# Editing a minibinder against a dioxygenase beta subunit

This site on terephthalate 1,2-dioxygenase, terminal oxygenase component subunit beta 1, from Burkholderiales, mixes greasy side chains with exposed backbone and charged neighbours. The chemical problem is to cover the nonpolar surface without stranding polar groups away from water.

Target sequence: MEKLRLTPELAFRVETLLAEYVDCIDDERYAEWPAFFDDRCLYKIITRDNHRRKLPIGLMYCDNRNMLRDRITSMKSANVYEPHTYRHALSRTVLSERPDGSIGARTGYIVARIMHDGQTDLFSTGVYEDSIAEVDGRLMFKERVVVIDSTSIDALLVIPL

Starting binder, 80 residues: GGYKEILKDPEMKEKAKAQLKEQFSKGDNIMPIIRLIIKNFIFDQRPGATKKEIQEIFEESKNAKSEEELQKLLEKYLFN

Modelled complex:
Amino acid sequence: MEKLRLTPELAFRVETLLAEYVDCIDDERYAEWPAFFDDRCLYKIITRDNHRRKLPIGLMYCDNRNMLRDRITSMKSANVYEPHTYRHALSRTVLSERPDGSIGARTGYIVARIMHDGQTDLFSTGVYEDSIAEVDGRLMFKERVVVIDSTSIDALLVIPL
Amino acid sequence: GGYKEILKDPEMKEKAKAQLKEQFSKGDNIMPIIRLIIKNFIFDQRPGATKKEIQEIFEESKNAKSEEELQKLLEKYLFN
């Protein structure tokens, strides 16, 4: 993996990746979601307290792109959740150069959930902690750790955050 | 991959068990964690599972309403 240098151009490319990711999910283009990640990636959802304590069990742990594809396939076929969609709002991203040559990105988020009947709830707030690498000229997530603020979510997380 | 692979390491398995036991004793709302672990187990451990089997496992997780019932599901799906 080539070492990335943080320039205004790279920062814009990173911001674009982050925007396209949430647009993909919010537009219900779930089949496209796994392609945002490197083949050997980490997608993890964990509570803030468990993350700070470096505890092993979170809400979700996928460590390759095929696991992400399998989740989307299962979501479409299993019919085990009430229909809903998301709306993301992202904060400004804090960028850094990481020792491993990737770009670190830390972005706050708020997700509203819109139910089939139109009811809208504040569903999740938290922070994305990302490691982003360039693979074949394209920026991809090497890691996306979704650190959720609340431990009181009493619903299945079916749709990716 | 996933939790299945992580929990093959006996040291990590014990850390996970200790984590979950502590969270039960504190009365934390761990329902989302348990349901997501069971869902991930279905996706990771049951290639070729039928739609009906997946639905039955998800209904089992939704119907568990006590800490004892949830602990039994964790033993069934995460640690065994």
């Amino acid at each position: 993996m080539e070492k990335l240098r943080l320039t205004p151009e790279l920062a814009f490319r990173v911001e674009t990746l982050l925007a396209e990711y949430v647009d993909c999910i919010d537009d219900e283009r779930y089949a496209e979601w796994p392609a945002f990640f490197d083949d050997r990636c980490l997608y993890k959802i964990i509570t803030r307290d468990n993350h700070r304590r470096k505890l092993p069990i979170g809400l979700m742990y996928c460590d390759n792109r095929n696991m992400l594809r399998d989740r989307i396939t299962s979501m479409k076929s299993a019919n085990v959740y009430e229909p809903h969609t998301y709306r993301h709002a992202l904060s400004r991203t804090v960028l850094s150069e990481r020792p491993d040559g990737s770009i670190g990105a830390r972005t706050g988020y708020i997700v509203a959930r819109i139910m089939h009947d139109g009811q809208t709830d504040l569903f999740s707030t938290g922070v994305y902690e990302d490691s982003i690498a360039e693979v074949d000229g394209r920026l991809m997530f090497k890691e996306r750790v979704v650190v959720i603020d609340s431990t009181s979510i009493d619903a299945l997380l079916v749709i990716p955050l | 991959g996933g939790y299945k692979e992580i929990l093959k390491d006996p040291e990590m398995k014990e850390k996970a068990k200790a984590q979950l036991k502590e969270q039960f004793s504190k009365g934390d709302n761990i329902m989302p964690i348990i349901r997501l672990i069971i869902k991930n187990f279905i996706f990771d451990q049951r290639p070729g599972a039928t739609k009906k089997e997946i639905q039955e496992i998800f209904e089992e997780s939704k119907n568990a309403k006590s800490e004892e019932e949830l602990q039994k599901l964790l033993e069934k799906y995460l640690f065994n």

All structures here are computed, so every binding effect is a prediction, not a measurement. Each mutant edits the binder's running best and is compared with it.

## 1. Gly1Ile

Gly1, in the binder's opening loop, grazes target Asp63, Asn64 and Met67. In the Gly1Ile mutant, the predicted interaction is greatly weakened. No reliable pose emerges, perhaps because a branched side chain lacks room here.

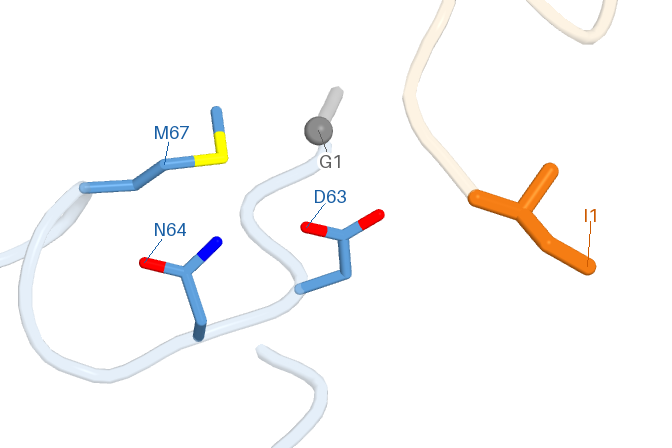
Gly1Ile overlaid on the earlier pose, with the old residue gray, the new orange, and target Asp63, Asn64 and Met67 blue. Each close-up shows one of several predicted models, with close polar atoms joined by dashes; the text follows the consensus of the predictions, so the two can differ.

## 2. Ala16Leu and Lys51Thr

Ala16 in helix 2 rests on target Ile57, and Lys51 in helix 4 on target Ala78. All told, the double mutant is predicted to bind far more weakly. Its placement is uncertain. Leucine may crowd the interface, but neither edit is isolated.

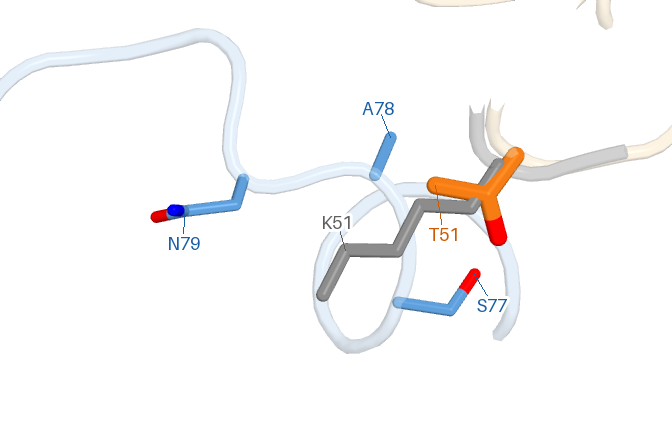
Lys51Thr overlaid on the earlier pose, near target Ser77, Ala78 and Asn79.

## 3. Gln23Thr and Phe43Leu

Gln23 in helix 2 hydrogen-bonds to target Asn50, while Phe43 in helix 3 lies against target Arg71 and Ser74. The mutant is expected to bind about as strongly. Threonine loses the bond, while leucine keeps both contacts and adds target Val80. The bond may be dispensable, or the edits may offset each other.

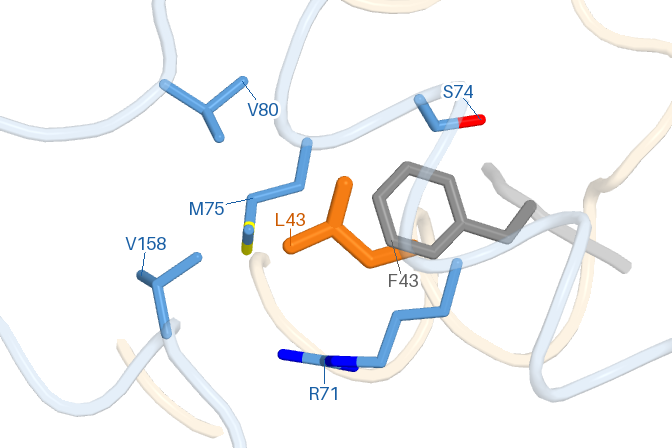
Phe43Leu with target Arg71, Ser74 and Val80.

## 4. Tyr3Leu and Met12Asp

Tyr3 in helix 1 touches target Ile57, Gly58, Met60 and Tyr61 and hydrogen-bonds to the Gly58 backbone. Met12 in helix 2 covers target Pro56. In the model, these edits render the binder much less sticky. No dependable pose remains, and either losing the ring or charging a nonpolar contact could be responsible.

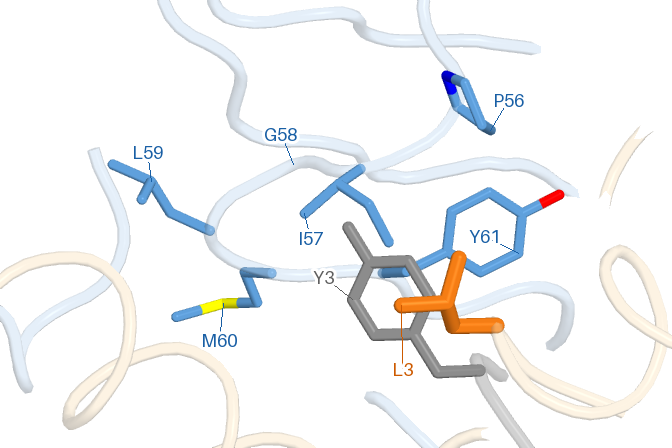
Tyr3Leu with target Pro56 through Tyr61.

## 5. Ile6Met

Ile6 in helix 1 leans on target Tyr61. The Ile6Met mutant's predicted affinity increases. Methionine touches the same residue, so the contacts do not explain the gain, though a flexible chain may fit the ring better. This becomes the running best.

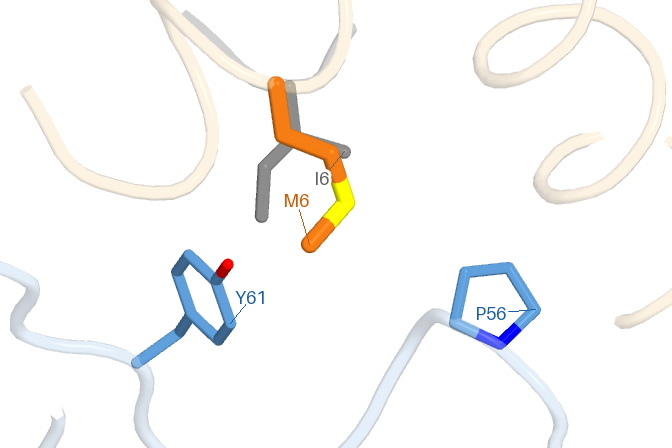
Ile6Met with target Pro56 and Tyr61.

## 6. Ile33Leu

Ile33 in helix 3 now touches target Thr151. In the Ile33Leu mutant, the modelled interaction is roughly preserved. Leucine adds target Thr47 and Leu59, apparently without benefit, and is not kept.

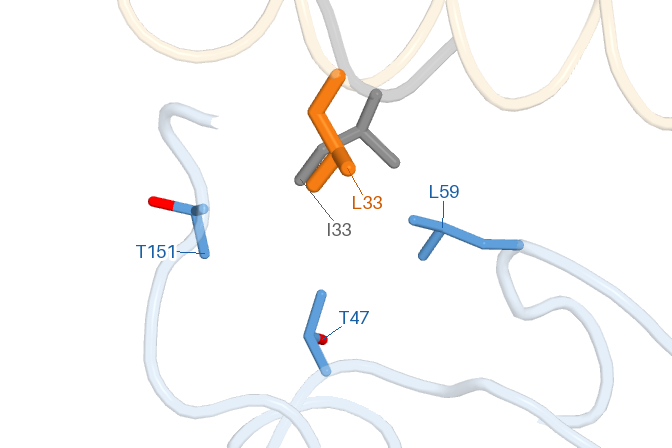
Ile33Leu with target Thr47, Leu59 and Thr151.

## 7. Ile34Asp and Arg35Lys

Neither Ile34 nor Arg35, both in helix 3, has a lasting target contact. All told, the mutant is predicted to bind far more strongly.

Asp34 only brushes target Asn50, and Lys35 stays free. Elsewhere, binder Tyr3, Met6 and Asn40 gain packing with target Gly58, Pro56 and Leu157 respectively, while hydrogen bonds to target Asp63, Asn50 and Arg71 disappear. Replacing an unused greasy side chain may help the helices settle, but the cause is unclear and neither edit can take sole credit. Both carry forward.

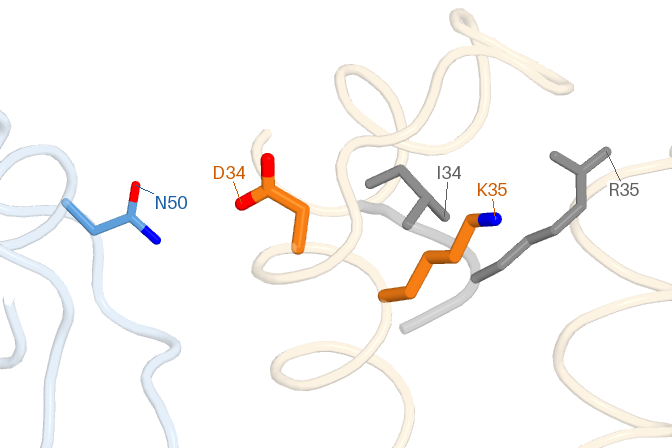
Ile34Asp and Arg35Lys near target Asn50, with the old binder overlaid on the new pose.

## 8. Asn40Val

Asn40 in helix 3 contacts target Leu59, Leu156 and Leu157, hydrogen-bonding to the Leu157 backbone. The Asn40Val mutant is expected to bind much less strongly. Valine holds no steady contact and the pose shifts. Its inability to replace the amide's backbone bond is a likely cause.

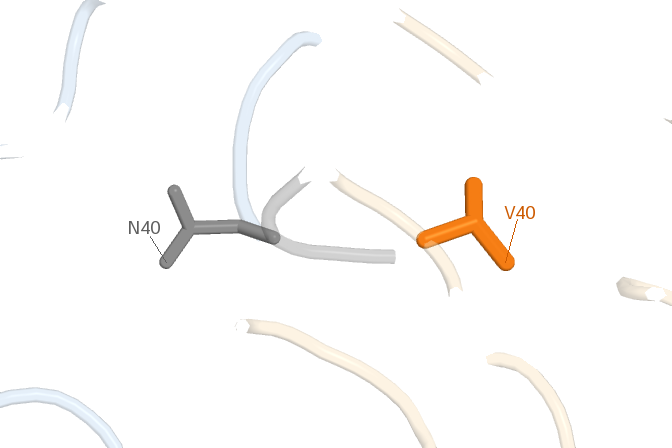
Asn40Val, with the old binder overlaid on the new pose and no target residue close enough to draw.

## 9. Phe43Lys

Phe43 in helix 3 now lies against target Ala78, Val80 and Val158. In the model, Phe43Lys renders the binder stickier.

Lysine finds no stable partner. Binder Gly2 regains its bond to target Asp63, binder Lys15 bonds to the target Lys54 backbone, and binder Ile33 moves from target Thr151 to Leu59. Releasing the ring may let the rest of the interface seat better. The edit joins the running best.

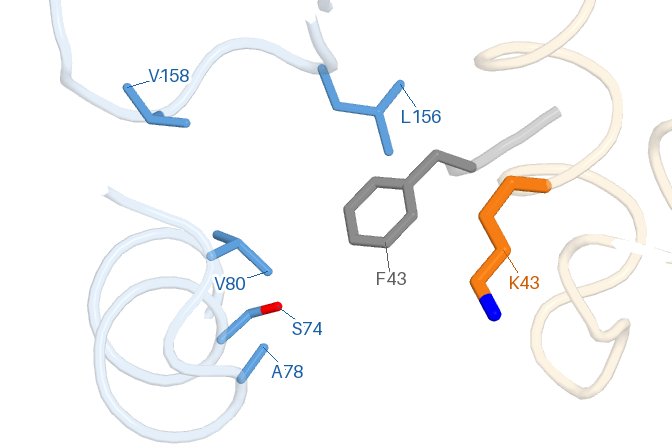
Phe43Lys with target Ala78, Val80 and Val158.

## 10. Met6Tyr

Met6 spans target Pro56 and Tyr61. The Met6Tyr mutant's computed affinity is about maintained. Tyrosine reaches both partners, suggesting room for a ring but no reward for one. Methionine stays.

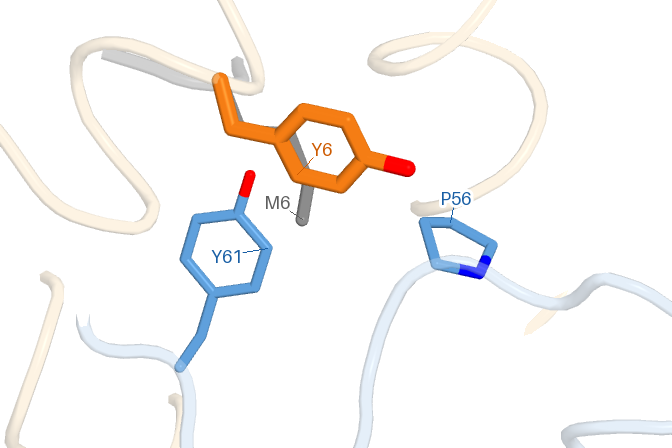
Met6Tyr with target Pro56 and Tyr61.

## 11. Gln19Arg

Gln19 in helix 2 lies along target Leu55 and Ile57 and hydrogen-bonds to the Ile57 backbone. In the Gln19Arg mutant, the predicted interaction is greatly weakened. Arginine forms a salt bridge with target Asp49 and a hydrogen bond with target Asn50, but leaves Ile57 and approaches the target's positive Arg53. The new pairings probably cannot repay the lost backbone bond and the repulsion.

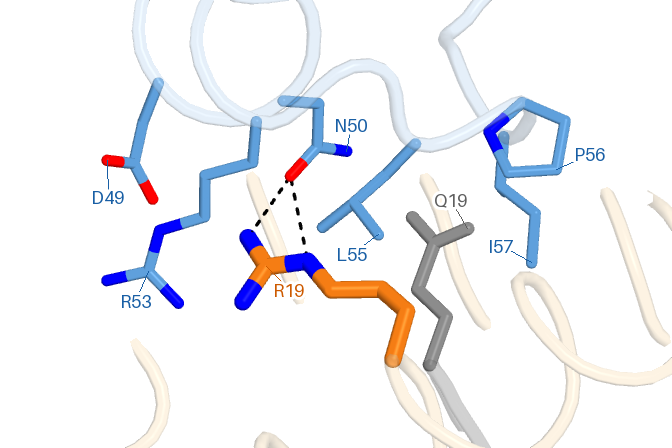
Gln19Arg with target Asp49, Asn50, Arg53 and Ile57.

## 12. Ala16Ile

Ala16 sets its methyl group against target Ile57. All told, the Ala16Ile mutant is predicted to bind more weakly. Isoleucine adds target Pro56, but binder Met6 loses that partner and binder Lys15 loses its backbone bond. The added bulk seems to displace its neighbours.

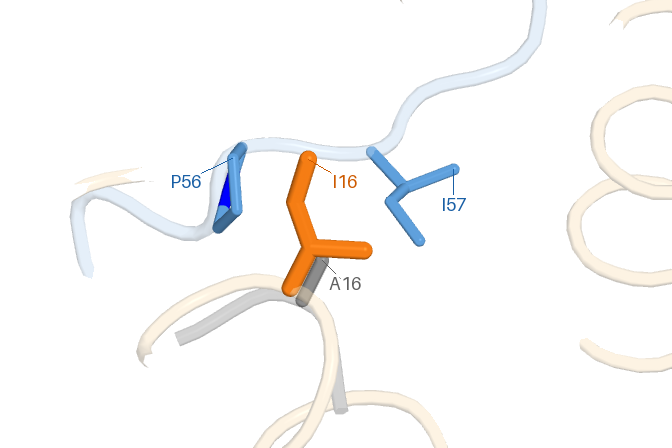
Ala16Ile with target Pro56 and Ile57.

## 13. Ala16Tyr

The same alanine, against target Ile57, now becomes aromatic. The Ala16Tyr mutant is expected to bind much less strongly. Tyrosine touches target Pro56 and Ile57, the same neighbouring contacts vanish, and binder Leu36 also leaves target Leu156. This supports a size limit, consistent with the earlier mutant containing Ala16Leu.

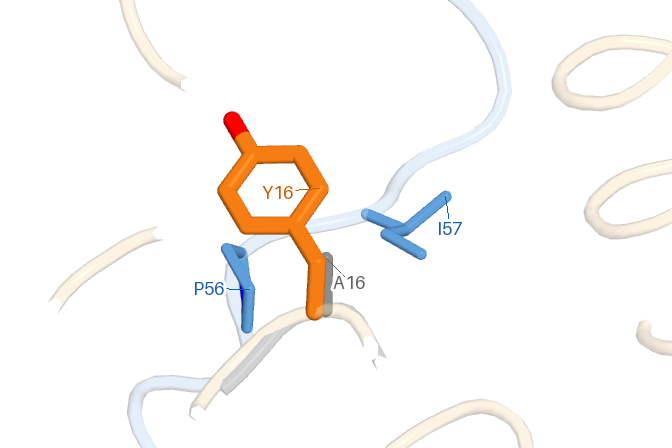
Ala16Tyr with target Pro56 and Ile57.

## 14. Leu36Gln

Leu36 in helix 3 meets target Leu59 and Leu156. In the model, Leu36Gln leaves the binder about as sticky as before. Glutamine retains only Leu59, while binder Asp44 gains a salt bridge to target Arg71 that may compensate. Leucine stays.

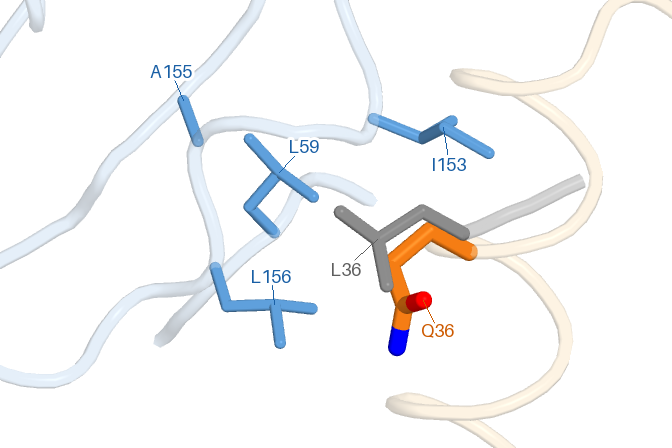
Leu36Gln with target Leu59, Ile153, Ala155 and Leu156.

## 15. Ile33Val

Ile33 rests on target Leu59. The Ile33Val mutant's predicted affinity is essentially maintained. Valine touches target Thr47, Leu59 and Thr151, with a backbone-to-backbone bond to the last. As with leucine, extra contacts bring no clear gain, suggesting a tolerant position. Isoleucine stays.

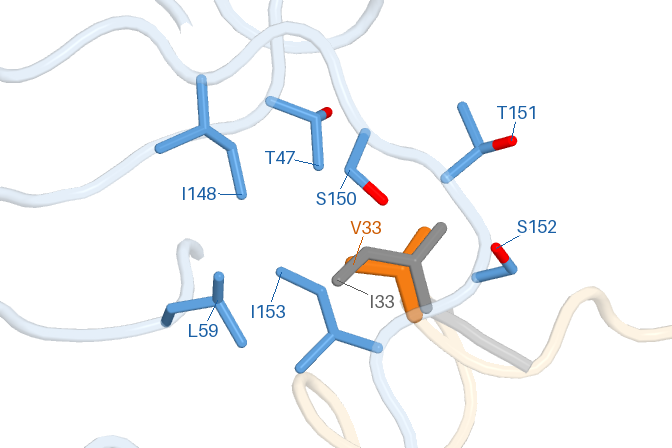
Ile33Val with target Thr47, Leu59 and Thr151.

## 16. Met6Ile

Met6, touching target Pro56 and Tyr61, reverts to isoleucine. In this mutant, the modelled interaction is weakened. Only the Tyr61 contact survives, and binder Gly2 loses its bond to target Asp63. Branching next to the backbone, absent from methionine and tyrosine, may fit poorly here.

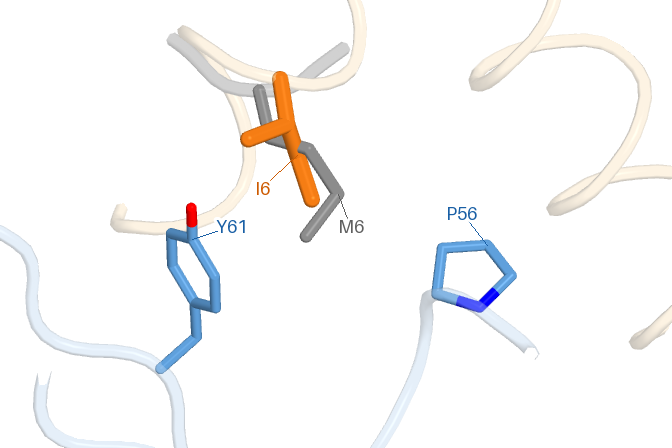
Met6Ile with target Pro56 and Tyr61.

## 17. Met6Asp and Phe41Ser

Met6 covers target Pro56 and Tyr61, and Phe41 in helix 3 covers target Ile57. All told, the mutant is predicted to bind far more weakly. Aspartate merely grazes Tyr61, serine scarcely reaches Ile57, and binder Gly2 and Tyr3 lose their hydrogen bonds. Lost nonpolar cover is the likely cause, though each edit's share is unknown.

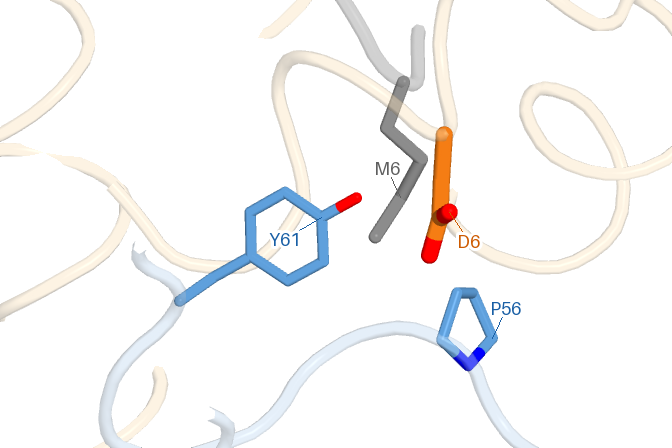
Met6Asp with target Pro56 and Tyr61.

## 18. Tyr3Leu and Ile37Glu

Tyr3 touches target Ile57 and Tyr61 and bonds to the target Gly58 backbone. Ile37 in helix 3 lies across target Ile57, Gly58 and Leu59. The mutant is expected to bind much less strongly. Leucine makes only glancing contacts, glutamate holds none, and the pose shifts, breaking binder Asn40's bond to the target Leu59 backbone. Either edit could disrupt this nonpolar centre.

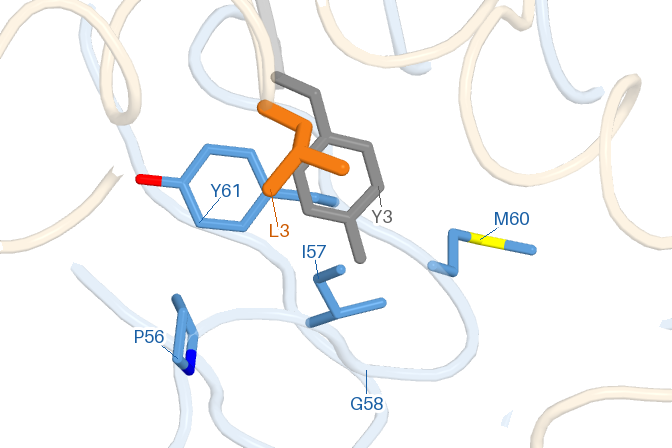
Tyr3Leu with target Pro56, Ile57, Gly58 and Tyr61.

## What this target wants

The overall best is mutant 9, carrying Ile6Met, Ile34Asp, Arg35Lys and Phe43Lys. Its interface is confidently modelled, and its predicted binding is far better than the starting binder's.

Final sequence: GGYKEMLKDPEMKEKAKAQLKEQFSKGDNIMPIDKLIIKNFIKDQRPGATKKEIQEIFEESKNAKSEEELQKLLEKYLFN

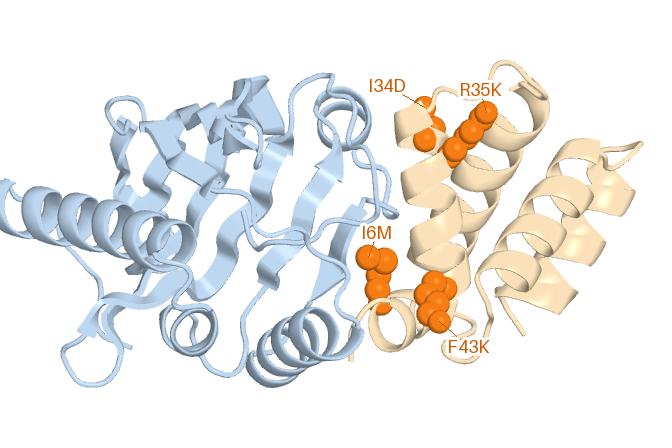
The final complex, with the target pale blue, the binder pale orange and the changed side chains as orange spheres.

The predictions favor nonpolar cover over the target stretch from Leu55 to Tyr61. Binder Tyr3, Ala16, Leu20, Ile37 and Phe41 surround target Ile57, while binder Met6 and Met12 cover target Pro56. They also favor neutral side chains that hydrogen-bond to this stretch's backbone: binder Tyr3, Gln19 and Asn40 pair with target Gly58, Ile57 and Leu59 respectively.

On the binder, position 6 does best with methionine or tyrosine, and position 16 with alanine. Position 33 accepts isoleucine, leucine or valine, and position 36 tolerates glutamine. The Asp34 and Lys35 pair and Lys43 are favored despite making little direct contact.

The predictions argue against isoleucine at binder positions 1 and 6, bulk at 16, arginine at 19, valine at 40, and combinations that put charge into the nonpolar centre.